# Nanobody substitutions against a DUF305 protein

The target is a DUF305 domain-containing protein from Terrabacter sp. Soil810.

Target sequence: MSMFDGLSLMSMEEMTQLVTATGASFDRMWMQMMIKHHERAVAVARTELSQGSNGEAKQLAQAIIDARTKEIATMRALLKSALK

Starting nanobody, numbered sequentially along the chain: QVQLVESGGGPVEAGGSLRLSCAASGRTFSIYFMAWFRQAPGKEREFLSVLRWSDGSTSIADSVKGRFTMSRDPAKITVYLQMNGLKPEDTAVYYCAAIQETRGGPTGLPIPRFDWGQGTQVTVSS

Modelled complex:
């Protein structure tokens, strides 16, 4: 099943910016990019829950939502506490 | 983890050309990007080029655009840096990097992992 990793979804422009960044700028940039891509994956998974009919596909969609939502919350907390 | 071996460095006269190679081995199935950097004595490491493994597309730093190009051989899991019109200021140790995603820290948050080669010396004489 298609589980999107952050690196697999990055554009060349995003990756070029990331590899030239250092320290706190690198960490902030990485987490912001990952949140963006995770939110897209969650939106796709929610569409499967509302419109699909296959129970196994819906179970996978729910697992994606749960995992990605937890990671988004973690990254948002880190952005608030480490980079204020 | 990925092991990287750079080769192809050495002495070259100004105006000359070199092609650097970086061969990857180990857990290469998870490489998303490969990159070239260089570090001259007393200077910070400088980004030169990045290649996306899935489609071979590249981006080149402005400072070397028009002189350097990056390419790959997917069968050998190897990237190259073709360097033309070399100048004394190109003298540096050139490093290859492989960029993977891994889970790290107590939360298991996905993070980028960089594996680096030991570098290859390029010395451009005037």
């Amino acid at each position: 099943m298609s589980m999107f990793d952050g690196l697999s979804l990055m554009s060349m422009e995003e990756m070029t910016q990331l590899v030239t960044a250092t320290g706190a700028s690198f960490d902030r940039m990485w987490m912001q990019m990952m949140i963006k891509h995770h939110e897209r994956a969650v939106a796709v998974a929610r569409t499967e829950l509302s419109q699909g009919s296959n129970g196994e596909a819906k179970q996978l969609a729910q697992a994606i939502i749960d995992a990605r939502t937890k990671e988004i919350a973690t990254m948002r907390a880190l952005l608030k506490s480490a980079l204020k | 983890q990925v092991q990287l071996v750079e080769s192809g460095g050495g002495p070259v006269e100004a105006g000359g050309s070199l092609r650097l190679s970086c061969a990857a081995s180990g857990r290469t199935f998870s490489i998303y990007f490969m990159a070239w950097f260089r570090q001259a004595p007393g200077k910070e490491r400088e980004f030169l080029s990045v290649l996306r493994w899935s489609d071979g597309s590249t981006s080149i730093a402005d400072s070397v655009k028009g002189r350097f190009t990056m390419s790959r051989d997917p069968a050998k899991i190897t990237v190259y840096l073709q360097m033309n019109g070399l100048k004394p200021e190109d003298t540096a140790v050139y490093y290859c990097a492989a960029i993977q995603e891994t889970r790290g820290g107590p939360t298991g948050l996905p993070i980028p992992r960089f594996d680096w080669g030991q570098g290859t010396q390029v010395t451009v004489s005037s």

All structures and binding outcomes here are computed predictions, not measurements.

## CDR3 and CDR2

Would ordering p.Leu109Asn with p.Phe114Ile give me a better binder than the starting design?

Prediction: No, a worse binder. In CDR3, Leu109 lies against target Glu71, Thr74 and Met75, and Phe114 against target Val19 and Phe26. The mutant cannot be placed reliably, perhaps because both substitutions reduce nonpolar surface. The starting design remains the template, the best design so far, on which each mutant is built.

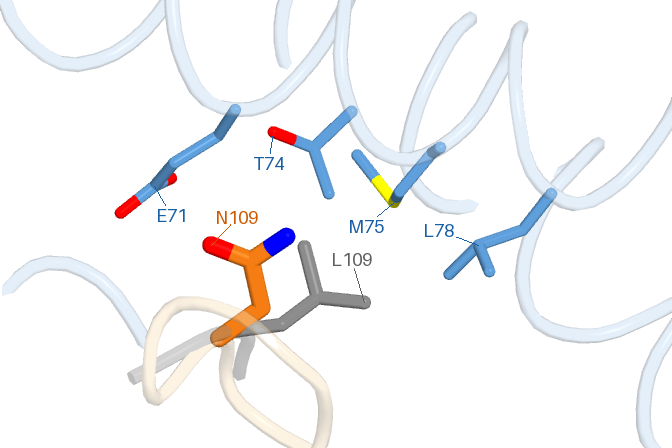
Binder p.Leu109Asn beside target Glu71, Thr74 and Met75, with the old side chain gray, the new one orange and target residues blue. In every panel, a dashed line is a polar contact in that particular model; a bond that most other predictions lack is treated as absent in the text.

True or false: p.Arg52Ile with p.Gly108Ala would cost the template some binding.

Prediction: True, much is lost. Arg52 in CDR2 hydrogen-bonds to the backbone of target Met10 and touches Met12, while Gly108 in CDR3 has no lasting contact. No dependable pose emerges. Isoleucine cannot make that bond and alanine may restrict the loop, so either could be responsible.

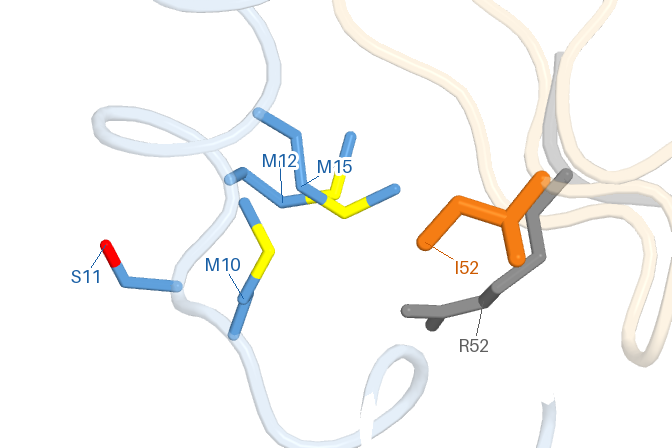
Binder p.Arg52Ile beside target Met10 and Met12.

Would one expect the p.Ile99Val mutant to bind less well than the template?

Prediction: Yes, weaker binding is expected. Ile99 in CDR3 rests on target Met15, and with valine the binding arrangement becomes uncertain. Valine is one carbon smaller, which suggests that reach matters here.

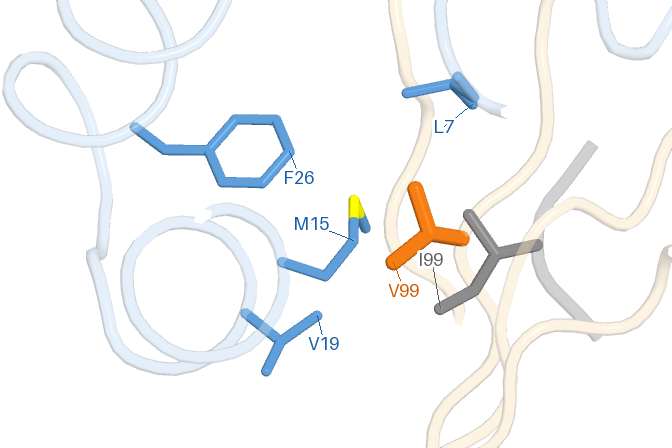
Binder p.Ile99Val beside target Leu7, Met15 and Val19.

## CDR1 and CDR2

What happens to binding with p.Phe33Trp and p.Ser57Val?

Prediction: It likely goes up, and this mutant becomes the template. Phe33 in CDR1 touches target Met12 and Met15. Tryptophan keeps both, extends to Leu7, Met10 and Ser11, and hydrogen-bonds to the Leu7 backbone, which a phenyl ring cannot do. In CDR2, Val57 settles against target Met12, which serine only grazes, although binder Arg52 loses its bond and packing. Either substitution may help by covering this methionine-rich surface.

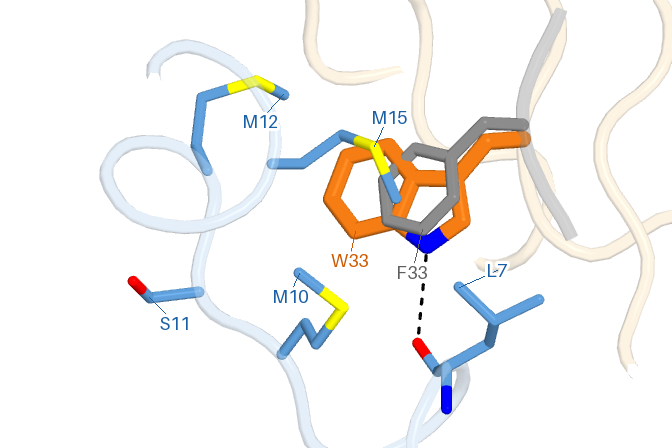
Binder p.Phe33Trp beside target Leu7, Met10, Met12 and Met15.

Could you assess whether p.Val50Lys, p.Arg52Gly, p.Ser59Glu and p.Ile111Val make a better or a worse binder?

Prediction: A far worse binder. In CDR2, Ser59 touches target Met12, with Val50 and Arg52 brushing the same stretch; Ile111 in CDR3 skims target Trp30. The mutant finds no convincing position. New charges beside methionines and a more flexible backbone are possible causes.

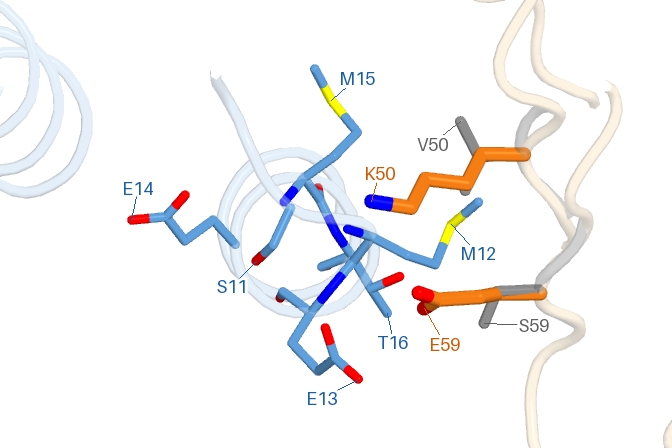
Binder p.Val50Lys and p.Ser59Glu, overlaid on the template's pose, near target Met12, Met15 and Thr16.

Would ordering p.Tyr32Pro give me a better binder than I have now?

Prediction: Yes, a better binder, and the new template. Tyr32 in CDR1 hydrogen-bonds to target Asp5 and lies against Asp5, Leu7 and Ser8; proline keeps only Leu7. Binder Ser59 gains a hydrogen bond to target Thr16, while some packing elsewhere disappears. The contacts do not readily explain the gain, though proline may stiffen the loop usefully.

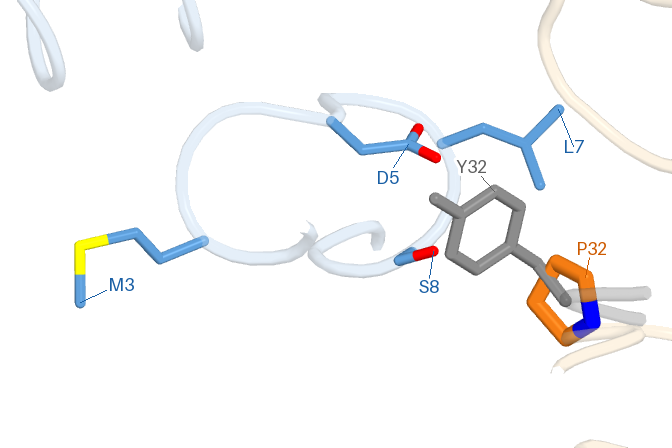
Binder p.Tyr32Pro beside target Asp5, Leu7 and Ser8.

## Along CDR3 and its neighbouring loops

True or false: p.Ile99Met, p.Pro110Val, p.Pro112Lys and p.Phe114Ser together would cost binding.

Prediction: True, a great deal. In CDR3, Pro110 touches target Met34 and makes a backbone hydrogen bond to Trp30. Binder Pro112 covers target Phe26 and Trp30, binder Phe114 also meets Phe26, and binder Ile99 makes only light contact. No reliable complex emerges, plausibly because lysine and serine suit this aromatic patch poorly.

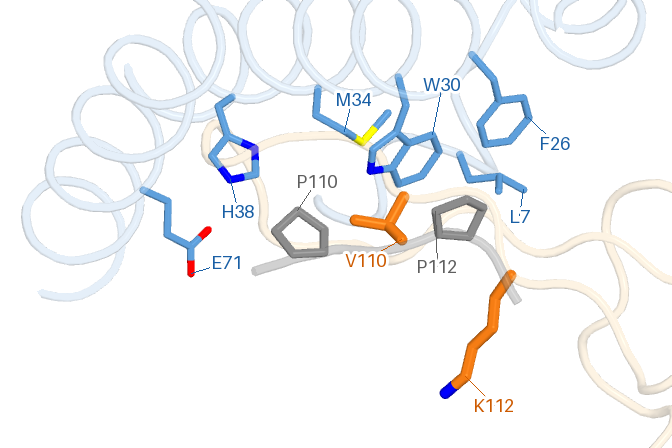
Binder p.Pro110Val and p.Pro112Lys, overlaid on the template's pose, near target Phe26, Trp30 and Met34.

Would one anticipate weaker binding from p.Arg52Lys with p.Arg103Leu?

Prediction: Yes, much weaker. Binder Arg52 now only grazes the target, whereas Arg103 in CDR3 forms a salt bridge with target Glu71, despite nearby target Arg68. The mutant's placement is unresolved. Leucine cannot form that bridge, a likely cause, though its effect is not isolated.

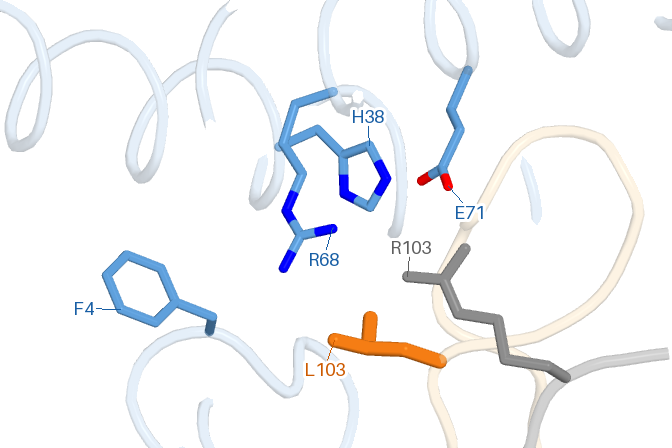
Binder p.Arg103Leu, overlaid on the template's pose, near target Arg68 and Glu71.

What happens to binding with p.Gln100Ser, p.Gly104Ser, p.Pro106Ser and p.Ile111Thr?

Prediction: It likely goes up, and all four join the template. Before and after, CDR3 position 100 skims target Leu7, position 111 skims target Trp30, and positions 104 and 106 make no persistent contact. The contacts leave this gain unexplained.

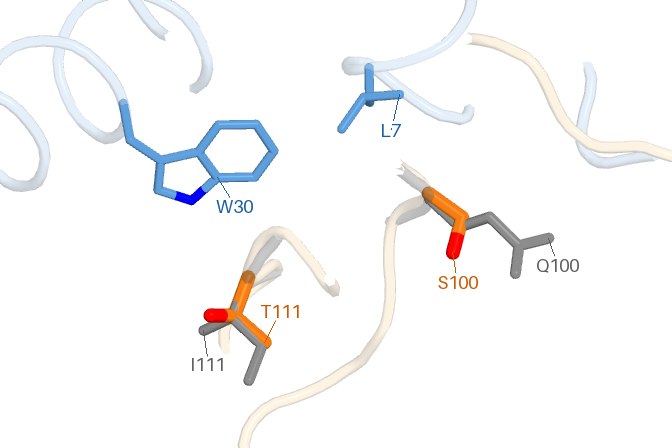
Binder p.Gln100Ser and p.Ile111Thr beside target Leu7 and Trp30.

Do p.Thr111Asp and p.Pro112Tyr make this a better or a worse binder?

Prediction: A worse binder. In CDR3, position 111 stays peripheral, while Tyr112 keeps proline's contacts with target Phe26 and Trp30 and adds a hydrogen bond to Asp27. However, the binder shifts: its Trp33 loses target Leu7, and its Val50 loses target Met15. The bulkier ring may gain a local bond at the expense of overall fit.

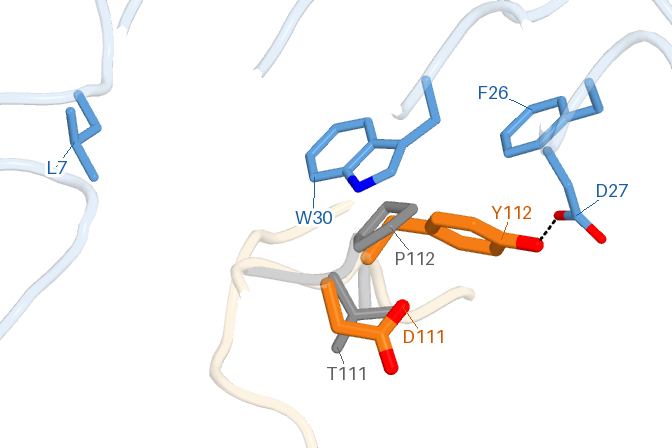
Binder p.Pro112Tyr and p.Thr111Asp beside target Phe26, Asp27 and Trp30.

Would ordering p.Val57Thr with p.Thr58Val give me a better binder?

Prediction: No, an equivalent one, so the template stays. In CDR2, Thr57 rests on target Met12 as valine does, probably because their shapes are similar. Position 58 still only brushes that methionine, and binder Arg52 regains packing against it.

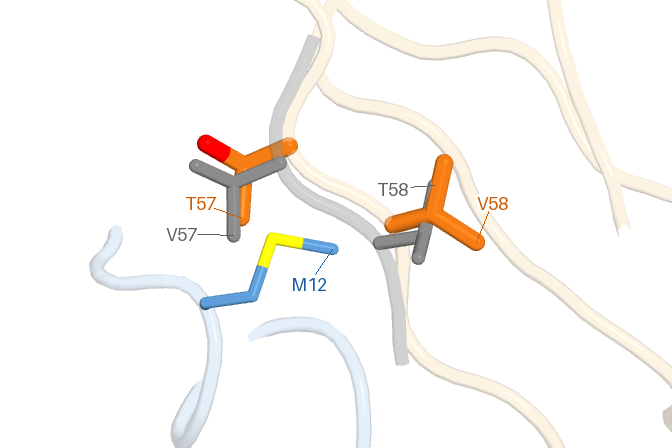
Binder p.Val57Thr and p.Thr58Val beside target Met12.

True or false: p.Pro32Leu, p.Val57Ser, p.Thr111Ile and p.Phe114Arg would cost binding.

Prediction: True, the loss is large. Binder Leu32 keeps target Leu7 and trades Ser8 for Phe4 and Trp30. Binder Arg114 keeps target Phe26 and bonds to the Val19 and Ala21 backbones, while binder position 111 stays marginal. But binder Ser57 and Trp33 loosen from target Met12, and the hydrogen bonds from Trp33 to target Leu7 and from binder Ser59 to target Thr16 vanish. These losses may outweigh the additions.

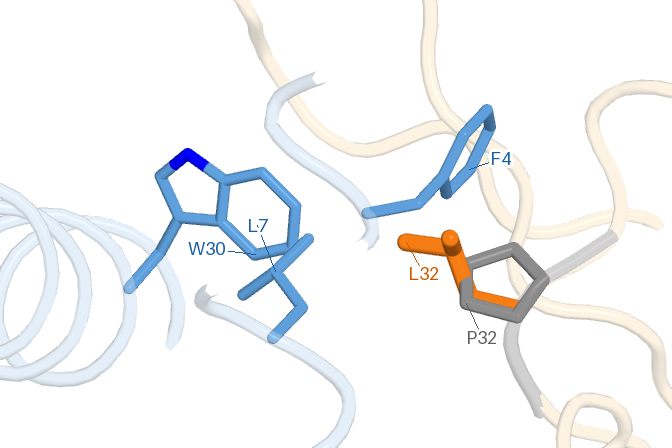
Binder p.Pro32Leu near target Phe4, Leu7 and Trp30, with the old binder overlaid on the new pose.

## CDR3 against the target's helices and N-terminal stretch

Would one expect p.Ile99Asn, p.Leu109Ile, p.Pro110Ala and p.Thr111Asp to weaken binding?

Prediction: Yes, greatly. Binder Ile99, Leu109 and Pro110 meet target Met15, Met75 and Met34 respectively, while binder Thr111 hardly participates. The mutant has no trustworthy pose. Polar, differently branched or smaller side chains may fit these methionines less well.

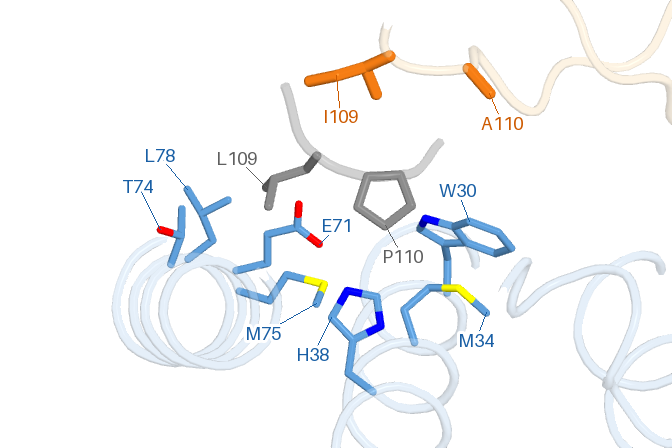
Binder p.Leu109Ile and p.Pro110Ala, overlaid on the template's pose, near target Trp30, Met34 and Met75.

What happens to binding in the p.Pro110Trp mutant?

Prediction: It likely goes down. This CDR3 position keeps its backbone bond to target Trp30 but loses Met34, and binder Glu101 loses its bond to the target Leu7 backbone. Proline's compact ring seems to fit where the larger indole does not.

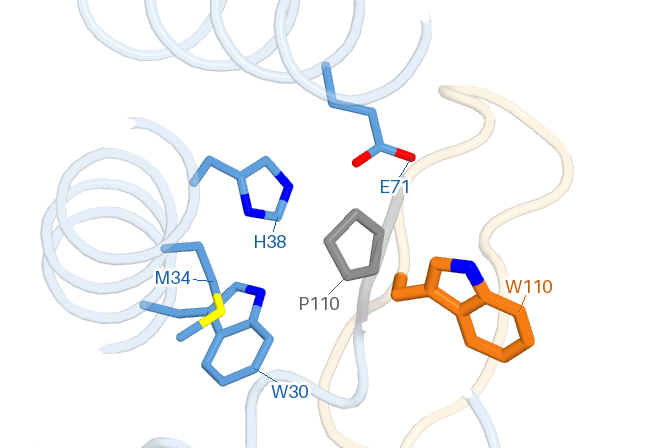
Binder p.Pro110Trp beside target Trp30 and Met34.

Could you judge whether p.Arg52Met, p.Ser59Gly, p.Glu101Arg and p.Leu109Tyr make a better or a worse binder?

Prediction: A worse binder. Glu101 in CDR3 hydrogen-bonds to the backbone of target Gly6 and Leu7. Arginine removes a like-charge pairing with target Asp5 but touches only Met3. Binder Gly59 gives up the bond to target Thr16, and binder Tyr109 trades target Glu71 and Thr74 for Leu78. Binder position 52 remains peripheral, and binder Arg103 loses its salt bridge. Any of these losses could contribute.

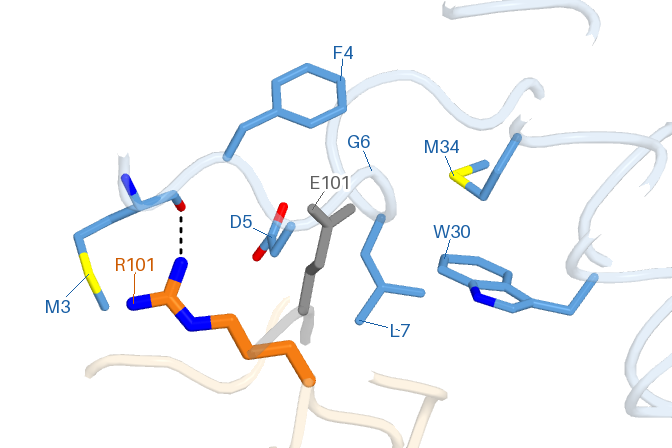
Binder p.Glu101Arg beside target Met3, Asp5, Gly6 and Leu7.

Would ordering p.Thr58Leu with p.Phe114Leu improve on the template?

Prediction: No, it gives a far worse binder. Position 58 in CDR2 still just grazes target Met12, while Leu114 in CDR3 loses phenylalanine's contact with target Phe26. The missing aromatic packing seems the likelier cause.

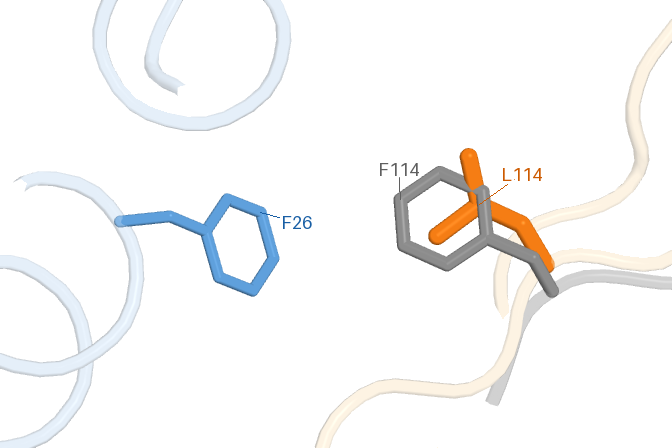
Binder p.Phe114Leu beside target Phe26.

True or false: p.Arg52Leu with p.Glu101Asn would cost binding.

Prediction: True, binding falls sharply. Binder position 52 stays marginal. Binder Asn101 touches target Leu7 but loses glutamate's backbone bonds and its packing against target Asp5 and Trp30. The shorter, neutral side chain may be unable to anchor that backbone.

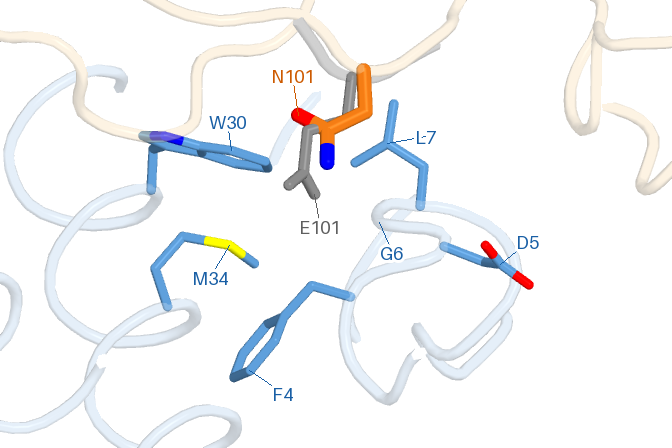
Binder p.Glu101Asn beside target Asp5, Gly6, Leu7 and Trp30.

## The whole interface

The best design carries p.Tyr32Pro, p.Phe33Trp, p.Ser57Val, p.Gln100Ser, p.Gly104Ser, p.Pro106Ser and p.Ile111Thr. Its interface is confidently modelled, and it is predicted to bind far better than the starting nanobody.

Final sequence: QVQLVESGGGPVEAGGSLRLSCAASGRTFSIPWMAWFRQAPGKEREFLSVLRWSDGVTSIADSVKGRFTMSRDPAKITVYLQMNGLKPEDTAVYYCAAISETRSGSTGLPTPRFDWGQGTQVTVSS

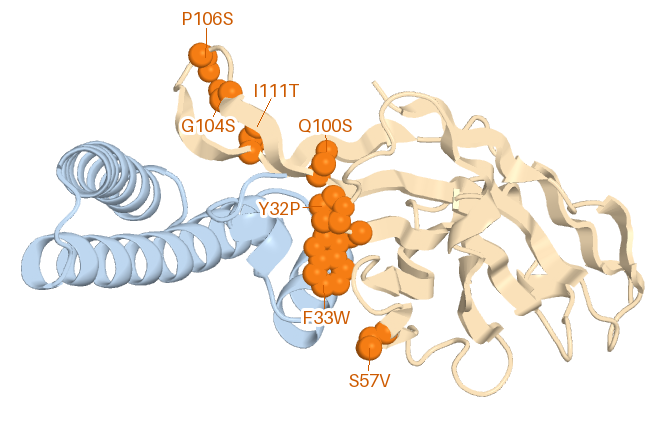
The final complex, with the target pale blue, the binder pale orange and side chains that differ from the start as orange spheres.

What does this target want from a binder?

The predictions favor close, largely nonpolar cover of target Leu7, Met12 and Met15: on the binder, proline at 32, tryptophan at 33, valine or threonine at 57 and isoleucine at 99. Against the helical surface bearing target Phe26, Trp30, Met34 and Met75, they favor binder Leu109, Pro110, Pro112 and an aromatic Phe114. The favored polar anchors are binder Glu101 on the target backbone, Arg103 opposite target Glu71, and Ser59 beside target Thr16.

The predictions disfavor shortening binder position 99 or putting a bulky ring at 110. Mutants that replace binder Arg52, Glu101, Arg103, Leu109, Pro112 or Phe114 also fare worse, although each carries other substitutions too. A new hydrogen bond appears to be a poor trade when it comes with a loosened Trp33 on the binder.